The target is a transglycosylase SLT domain-containing protein from Pseudomonadota.

Target sequence: MPINATQLRTLVVKPVLAALGLPAPDVAENLIMGTAAHESHLGDYIEQVGGGPALGIFQMEPATLHDCYENYLDYRADLKAKVDGFLAAQPAQSDGTPDKDAQLATNLAYATALCRIRYYRAPTAMPTDPNDVNGLAAYWKQYYNTPQGAGTVEQFVADYNRYLGS

Starting binder sequence: DKEEEVEKIVEKVDKKFFKKDKNGKYKAKKKISLKELKKEVFETGYAAHDELEDEEEQNIFKRIFEKEAKKALKDVKKQQ

Co-folded model of the target and the binder:
Amino acid sequence: MPINATQLRTLVVKPVLAALGLPAPDVAENLIMGTAAHESHLGDYIEQVGGGPALGIFQMEPATLHDCYENYLDYRADLKAKVDGFLAAQPAQSDGTPDKDAQLATNLAYATALCRIRYYRAPTAMPTDPNDVNGLAAYWKQYYNTPQGAGTVEQFVADYNRYLGS
Amino acid sequence: DKEEEVEKIVEKVDKKFFKKDKNGKYKAKKKISLKELKKEVFETGYAAHDELEDEEEQNIFKRIFEKEAKKALKDVKKQQ
């Protein structure tokens, strides 16, 4: 059963984007909502169907999470502090520190923050019109799914419209 | 030309940490570990990125800086 789109947007995505303070929050909001709609059908699943490593409503792989820290956030102290501020104490690793991989699945705010970071690393502006669904789909295809990924612009647009309305 | 202006800023950042040898390969100016050099280069670079107020300039910076920094660090790594 999918998460209510209005509740996800209002209670999770908008507040996370406000706390991060990154550019173009209106278009980023729609891109992130569309990513959740396509990747997990707004949370119909939070593990990868078919047994792959992707986790959570945005279907991020732990390898991608680790790359975001090792090659970006670890050099962006103020931004890293904002992202890490969303971590819960649980789930935790054996050493008592937060289990960031598990929290991609269990922590909507943290997963949203990481989804935003992945897009922010892209060297190209998001569409200027927040309602340009085709532009959002093309951006998702290039920087999130990547050209080698199985998903298509058409599938993203279809899922966007189905789960987010119009 | 925004690209030329950003290229000058990236070059200024790179020149803080690197010089070129006779063959055009990057060498580190400081005797520090590769890990510490990478940290200082990227922290300095992203600070310069954040000082840009124009989103287009920031995006150009991201593209040029990451490419040049990775190339320079790769050259330094091969010399160790």

None of these binders has been made or tested; all structures and effects on binding are predictions.

Problem: What does F to L at position 42, in the binder's second helix, do to the starting design?

Solution: The candidate is a better predicted binder. Leucine packs against target Y75 as phenylalanine did, and binder Y46 gains a hydrogen bond to the backbone of target N71. The smaller hydrophobic side chain may let the helix settle more closely. This candidate becomes the template, the best design so far, on which further mutations are made.

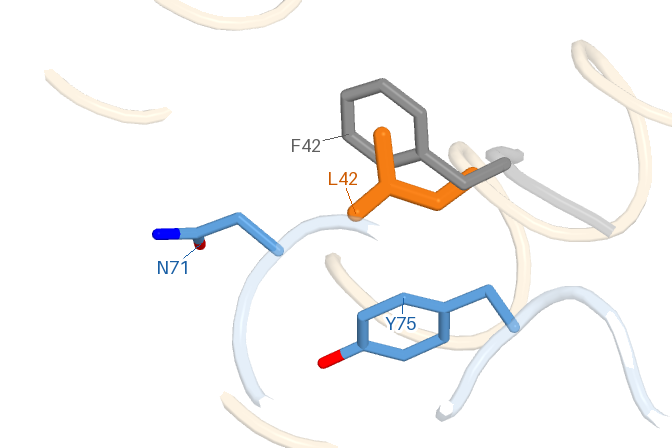
F to L at position 42 near target N71 and Y75, with the old side chain gray, the new one orange and target residues blue. Throughout, dashed lines are the polar contacts of just the one model drawn; the text follows the consensus of the predictions, so the two can differ.

Problem: How does the template fare with K to R at position 38, in the second helix, and E to D at position 55, in the third?

Solution: It comes out behind in the prediction. Binder K38 hydrogen-bonds to target N71 and packs on target Y75, whereas arginine hydrogen-bonds to both. Shortening E55 removes a faint touch on target A125. Binder Y46 also loses its backbone bond, and binder R63 leaves target P123. Either mutation could be responsible, and neither is kept.

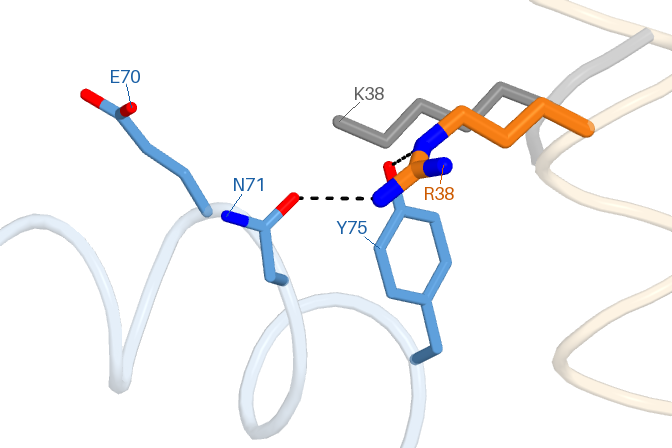
K to R at position 38, with target E70, N71 and Y75.

Problem: What follows from K to S at position 38 with E to Q at position 43, both in the second helix?

Solution: The candidate scores far below the template in the prediction. Both original residues rest on target Y75, and K38 also bonds to target N71. Serine probably lacks that reach, but the model cannot place this binder reliably, so its new contacts are unknown.

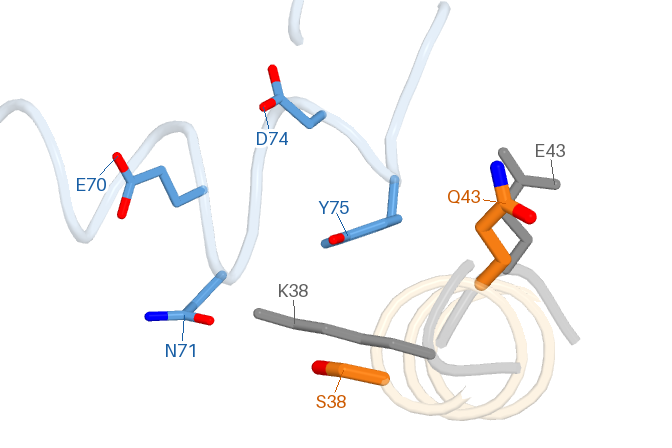
K to S at position 38 and E to Q at position 43, with target E70, N71, D74 and Y75.

Problem: What is the effect of K to S at position 62, in the third helix?

Solution: By the model, this candidate is far less likely to bind. The lysine hydrogen-bonds to the backbone of target Y120 and A122 and lies against P123. No dependable complex emerges with serine, which is presumably too short for either job.

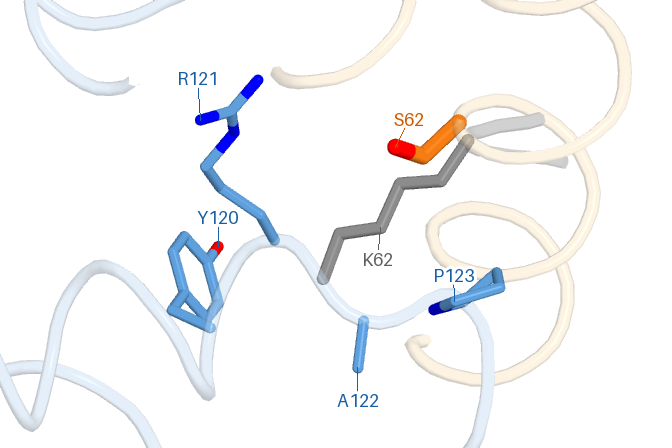
K to S at position 62, laid onto the template's pose, with target Y120, R121, A122 and P123.

Problem: How does Y to F at position 46, in the second helix, work with K to R at position 62?

Solution: The pair gives a much poorer predicted binder. Phenylalanine retains the packing on target Y72, Y75 and R76, but lacks tyrosine's hydroxyl and loses the bond to the N71 backbone. Arginine keeps the bond to target A122 while giving up Y120 and P123. These conservative mutations each remove contacts, so the cost cannot be assigned to one.

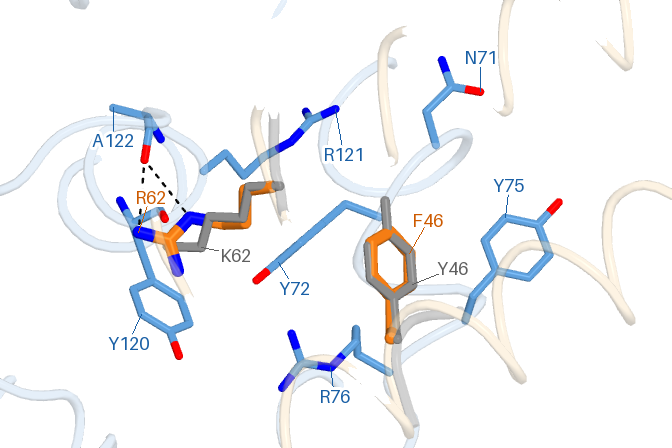
Y to F at position 46 and K to R at position 62, with target N71, Y72, Y75, R76, Y120, R121 and A122.

Problem: What happens with K to L at position 39, in the second helix?

Solution: The candidate falls far behind in the prediction. Leucine packs on target Y75 just as lysine did, but the neighboring binder K38 loses its hold on that ring. A branched side chain may fit here less easily than a flexible one, though the contacts only partly explain so large a drop.

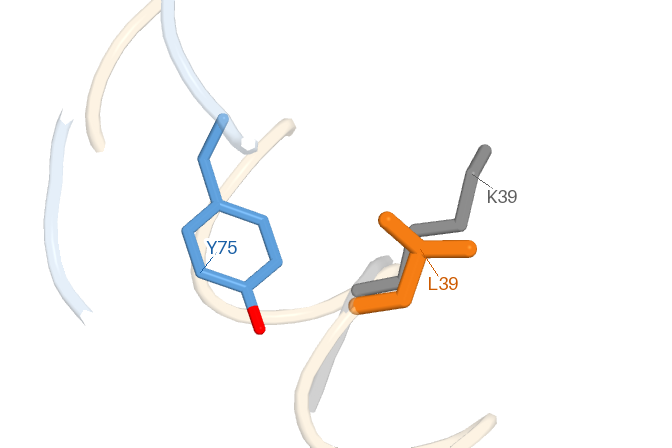
K to L at position 39, with target Y75.

Problem: Where does K to L at position 62 leave the design?

Solution: It is a poorer predicted binder than the template. Leucine preserves the packing on target P123, but its side chain cannot hydrogen-bond to the backbone of Y120 or A122. The setback is smaller than with serine, which suggests that lysine's carbon chain and its amino group both contribute.

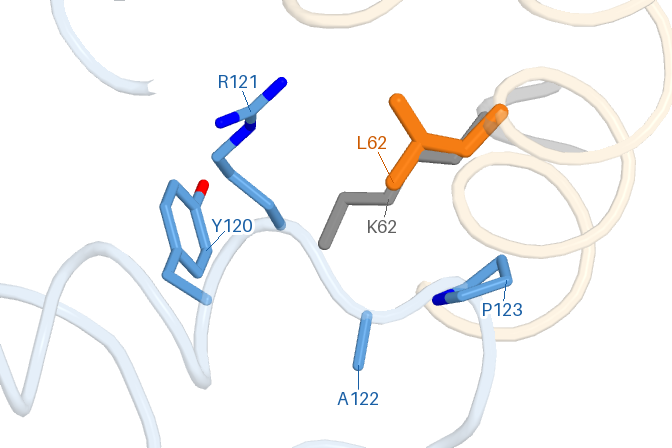
K to L at position 62, with target Y120, R121, A122 and P123.

Problem: What does L to Q at position 42 do?

Solution: The model puts this candidate far below the template. Glutamine still meets target Y75, but binder Y46 loses its bond to the target N71 backbone and binder R63 comes away from target P123. A polar amide seems to support the surrounding interface less well than leucine.

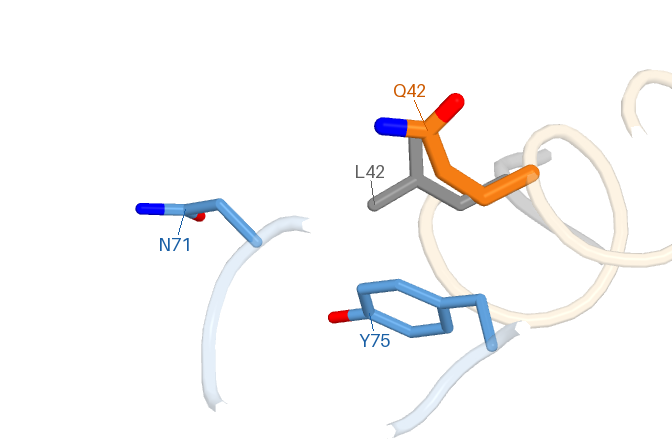
L to Q at position 42, with target N71 and Y75.

Problem: What comes of I to T at position 32, in a loop, with K to F at position 70, in the third helix?

Solution: The candidate comes out ahead in the prediction. Position 32 has no lasting contact with the target before or after. Binder K70 had none either, but F70 packs against target N71. The ring's added contact is a plausible cause, although the loop mutation may also contribute. Both enter the template.

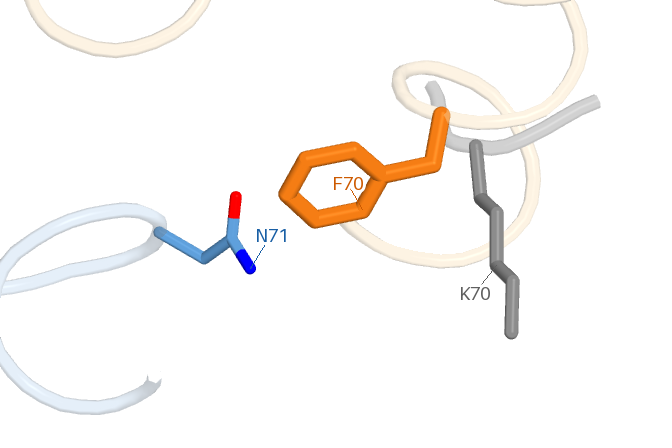
K to F at position 70, with target N71.

Problem: How does N to V at position 59, in the third helix, affect the design?

Solution: Binding becomes far less likely, by the model. Valine keeps asparagine's contacts with target P123 and T124 and adds A125, but binder K62 stops packing on P123. Valine branches close to the backbone and may shift the helix against this target loop. The candidate is dropped despite its new contact.

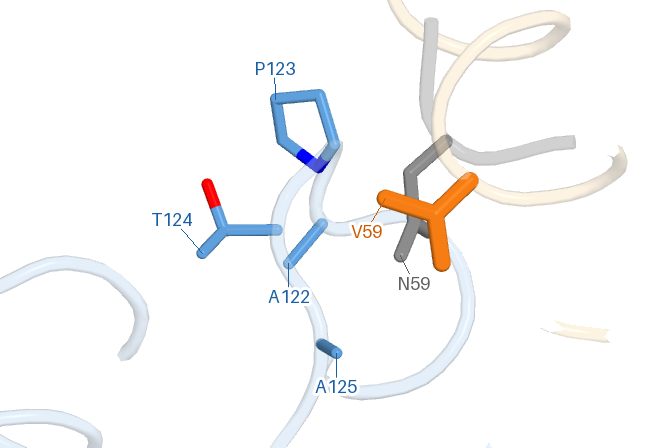
N to V at position 59, with target A122, P123, T124 and A125.

Problem: What results from D to M at position 14, in the first helix, with F to L at position 18, in the first strand?

Solution: The result is a better predicted binder, and both mutations join the template. Neither position makes steady contact with the target in either form, so the contacts do not explain the gain. An effect on the binder's own fold is possible.

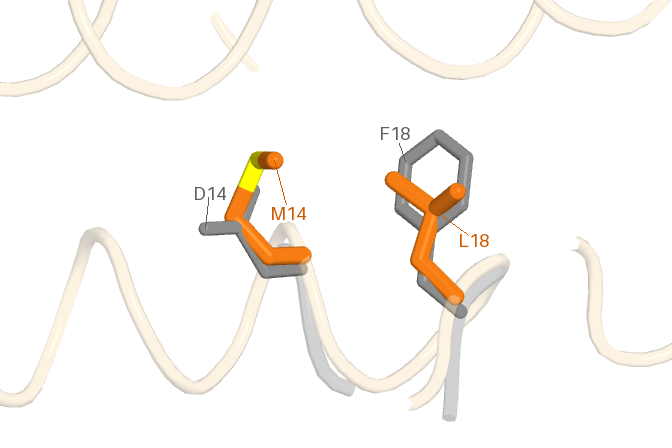
D to M at position 14 and F to L at position 18, with no target residue close enough to show.

Problem: How does the template respond to L to I at position 42 with E to Q at position 43?

Solution: It falls far behind in the prediction. Both new residues still pack on target Y75. However, binder K38 loses a bond to the target E70 backbone, and binder Y46 loses both its N71 bond and its Y75 packing. The altered branching or the missing charge may disturb how the helix sits.

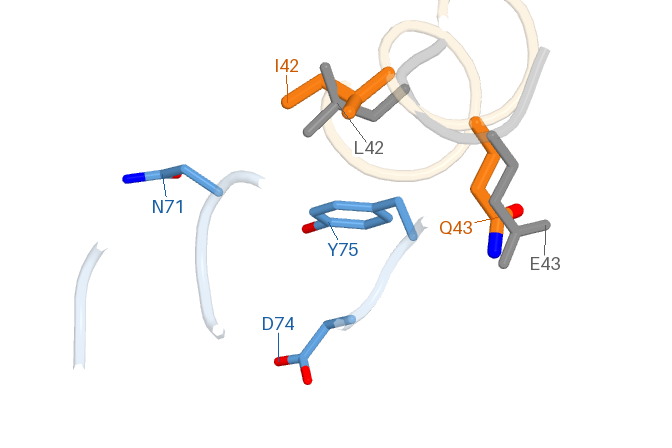
L to I at position 42 and E to Q at position 43, with target N71, D74 and Y75.

Problem: What about L to M at position 42 with E to T at position 43?

Solution: In the prediction, the candidate scores below the template. Methionine maintains leucine's contact with target Y75, while threonine only grazes the ring that glutamate lay against. Position 43 may need a longer side chain, but methionine could share the cost.

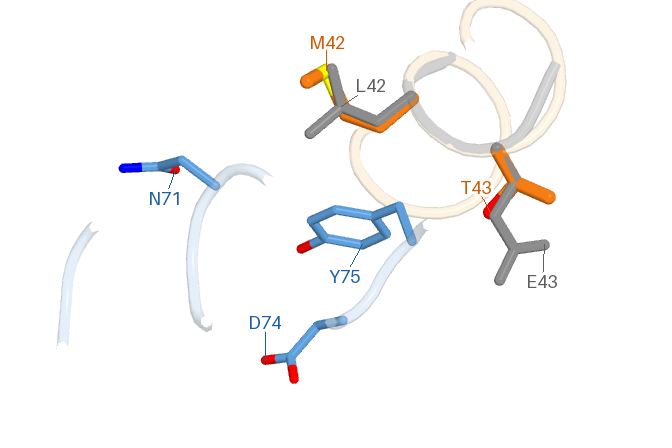
L to M at position 42 and E to T at position 43, with target N71, D74 and Y75.

Problem: What is the effect of K to I at position 62 with R to F at position 63, both in the third helix?

Solution: This is a far poorer predicted binder. Both positions still pack on target P123, but isoleucine forfeits the backbone bonds to Y120 and A122, and binder Y46 loses its bond to target N71. The result fits a need for lysine at 62, though phenylalanine's part is not isolated.

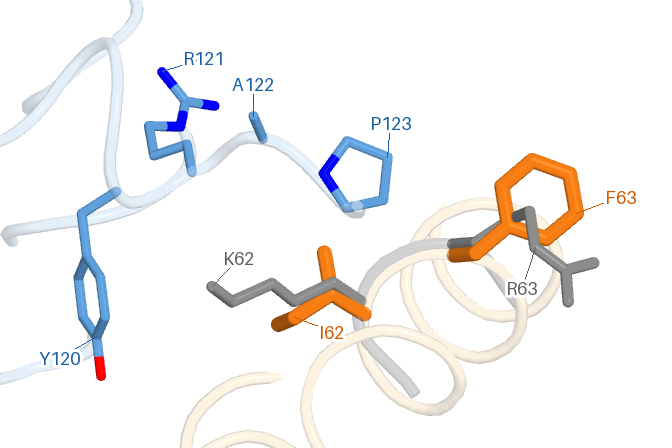
K to I at position 62 and R to F at position 63, with target Y120, R121, A122 and P123.

Problem: How does L to Q at position 42 fare alongside E to S at position 66, in the third helix?

Solution: The model rates binding as much less likely. Glutamine stays on target Y75, while serine loses glutamate's light touch on target Y72 and R121. Binder K38 and Y46 lose their bonds to the target backbone, and binder F70 leaves target N71. Glutamine alone was very costly earlier, so it may account for much of this.

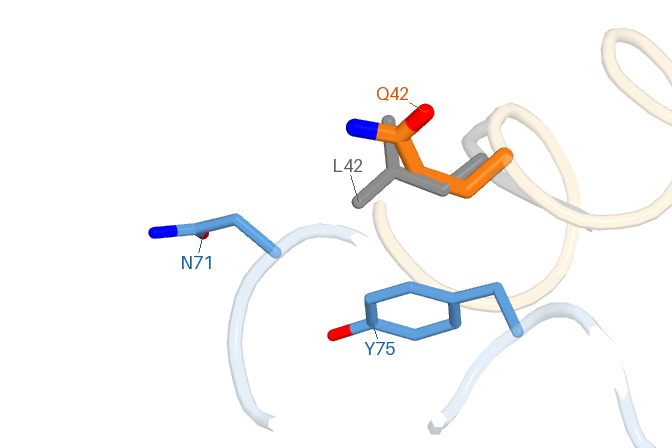
L to Q at position 42, with target N71 and Y75.

Problem: What follows from Y to L at position 46 with E to N at position 66?

Solution: The candidate lands far behind in the prediction. Leucine still packs on target Y72, Y75 and R76 but cannot supply the bond to the N71 backbone. Asparagine brushes only target R121, where glutamate also reached Y72. The lost hydroxyl is again a suspect, although position 46 is never mutated alone.

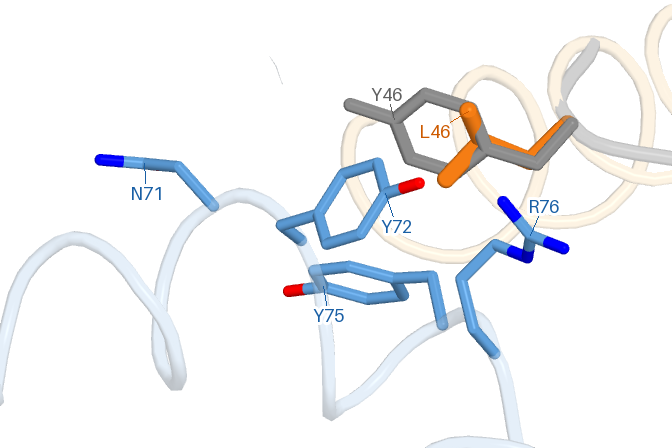
Y to L at position 46, with target N71, Y72, Y75 and R76.

Problem: What does R to W at position 63 do?

Solution: The candidate is about level with the template in the prediction. Tryptophan packs against target P123 as arginine does, suggesting that this contact depends more on a broad side chain than on charge. The template keeps arginine.

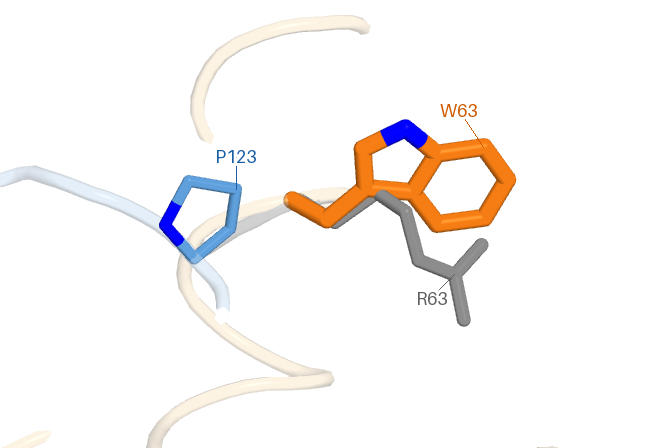
R to W at position 63, with target P123.

Problem: How does Q to E at position 58, in the third helix, turn out?

Solution: By the model, the candidate is less likely to bind. Neither residue holds a steady contact with the target, so the contacts offer no explanation. The added negative charge may act indirectly, and glutamine stays.

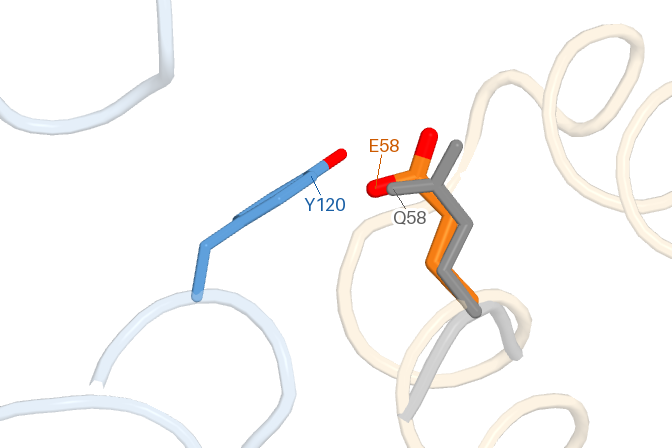
Q to E at position 58, with target Y120.

The best design overall carries F to L at position 42, I to T at 32, K to F at 70, D to M at 14 and F to L at 18. It is a far better predicted binder than the starting design, and its interface is modelled with confidence.

Final binder sequence: DKEEEVEKIVEKVMKKFLKKDKNGKYKAKKKTSLKELKKEVLETGYAAHDELEDEEEQNIFKRIFEKEAFKALKDVKKQQ

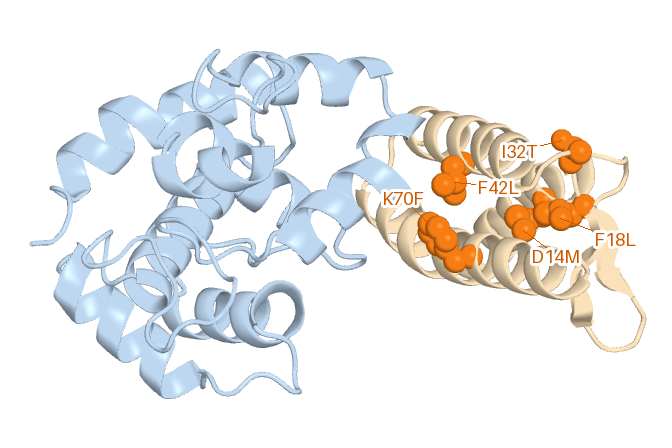
The final complex, with the target pale blue, the binder pale orange and side chains that differ from the start as orange spheres.

The predictions favor a binder that holds two neighboring patches. Around target Y75, the second helix does best with hydrophobic leucine at 42, flanked by the long side chains of K38, K39 and E43. Binder K38 also bonds to target E70 and N71. Tyrosine at 46 combines packing on target Y72, Y75 and R76 with a bond to the N71 backbone, while binder D50, never varied, forms a salt bridge with R76. From the third helix, F70 adds a ring against target N71.

Around target P123, the predictions favor lysine at 62, whose chain packs on the proline while its tip reaches the backbone of Y120 and A122. They prefer asparagine to valine at 59 and accept arginine or tryptophan at 63. They weigh against glutamine at 42, leucine at 39, glutamate at 58, and mutations that keep the packing at 46 or 62 but sacrifice hydrogen bonds to the target's backbone.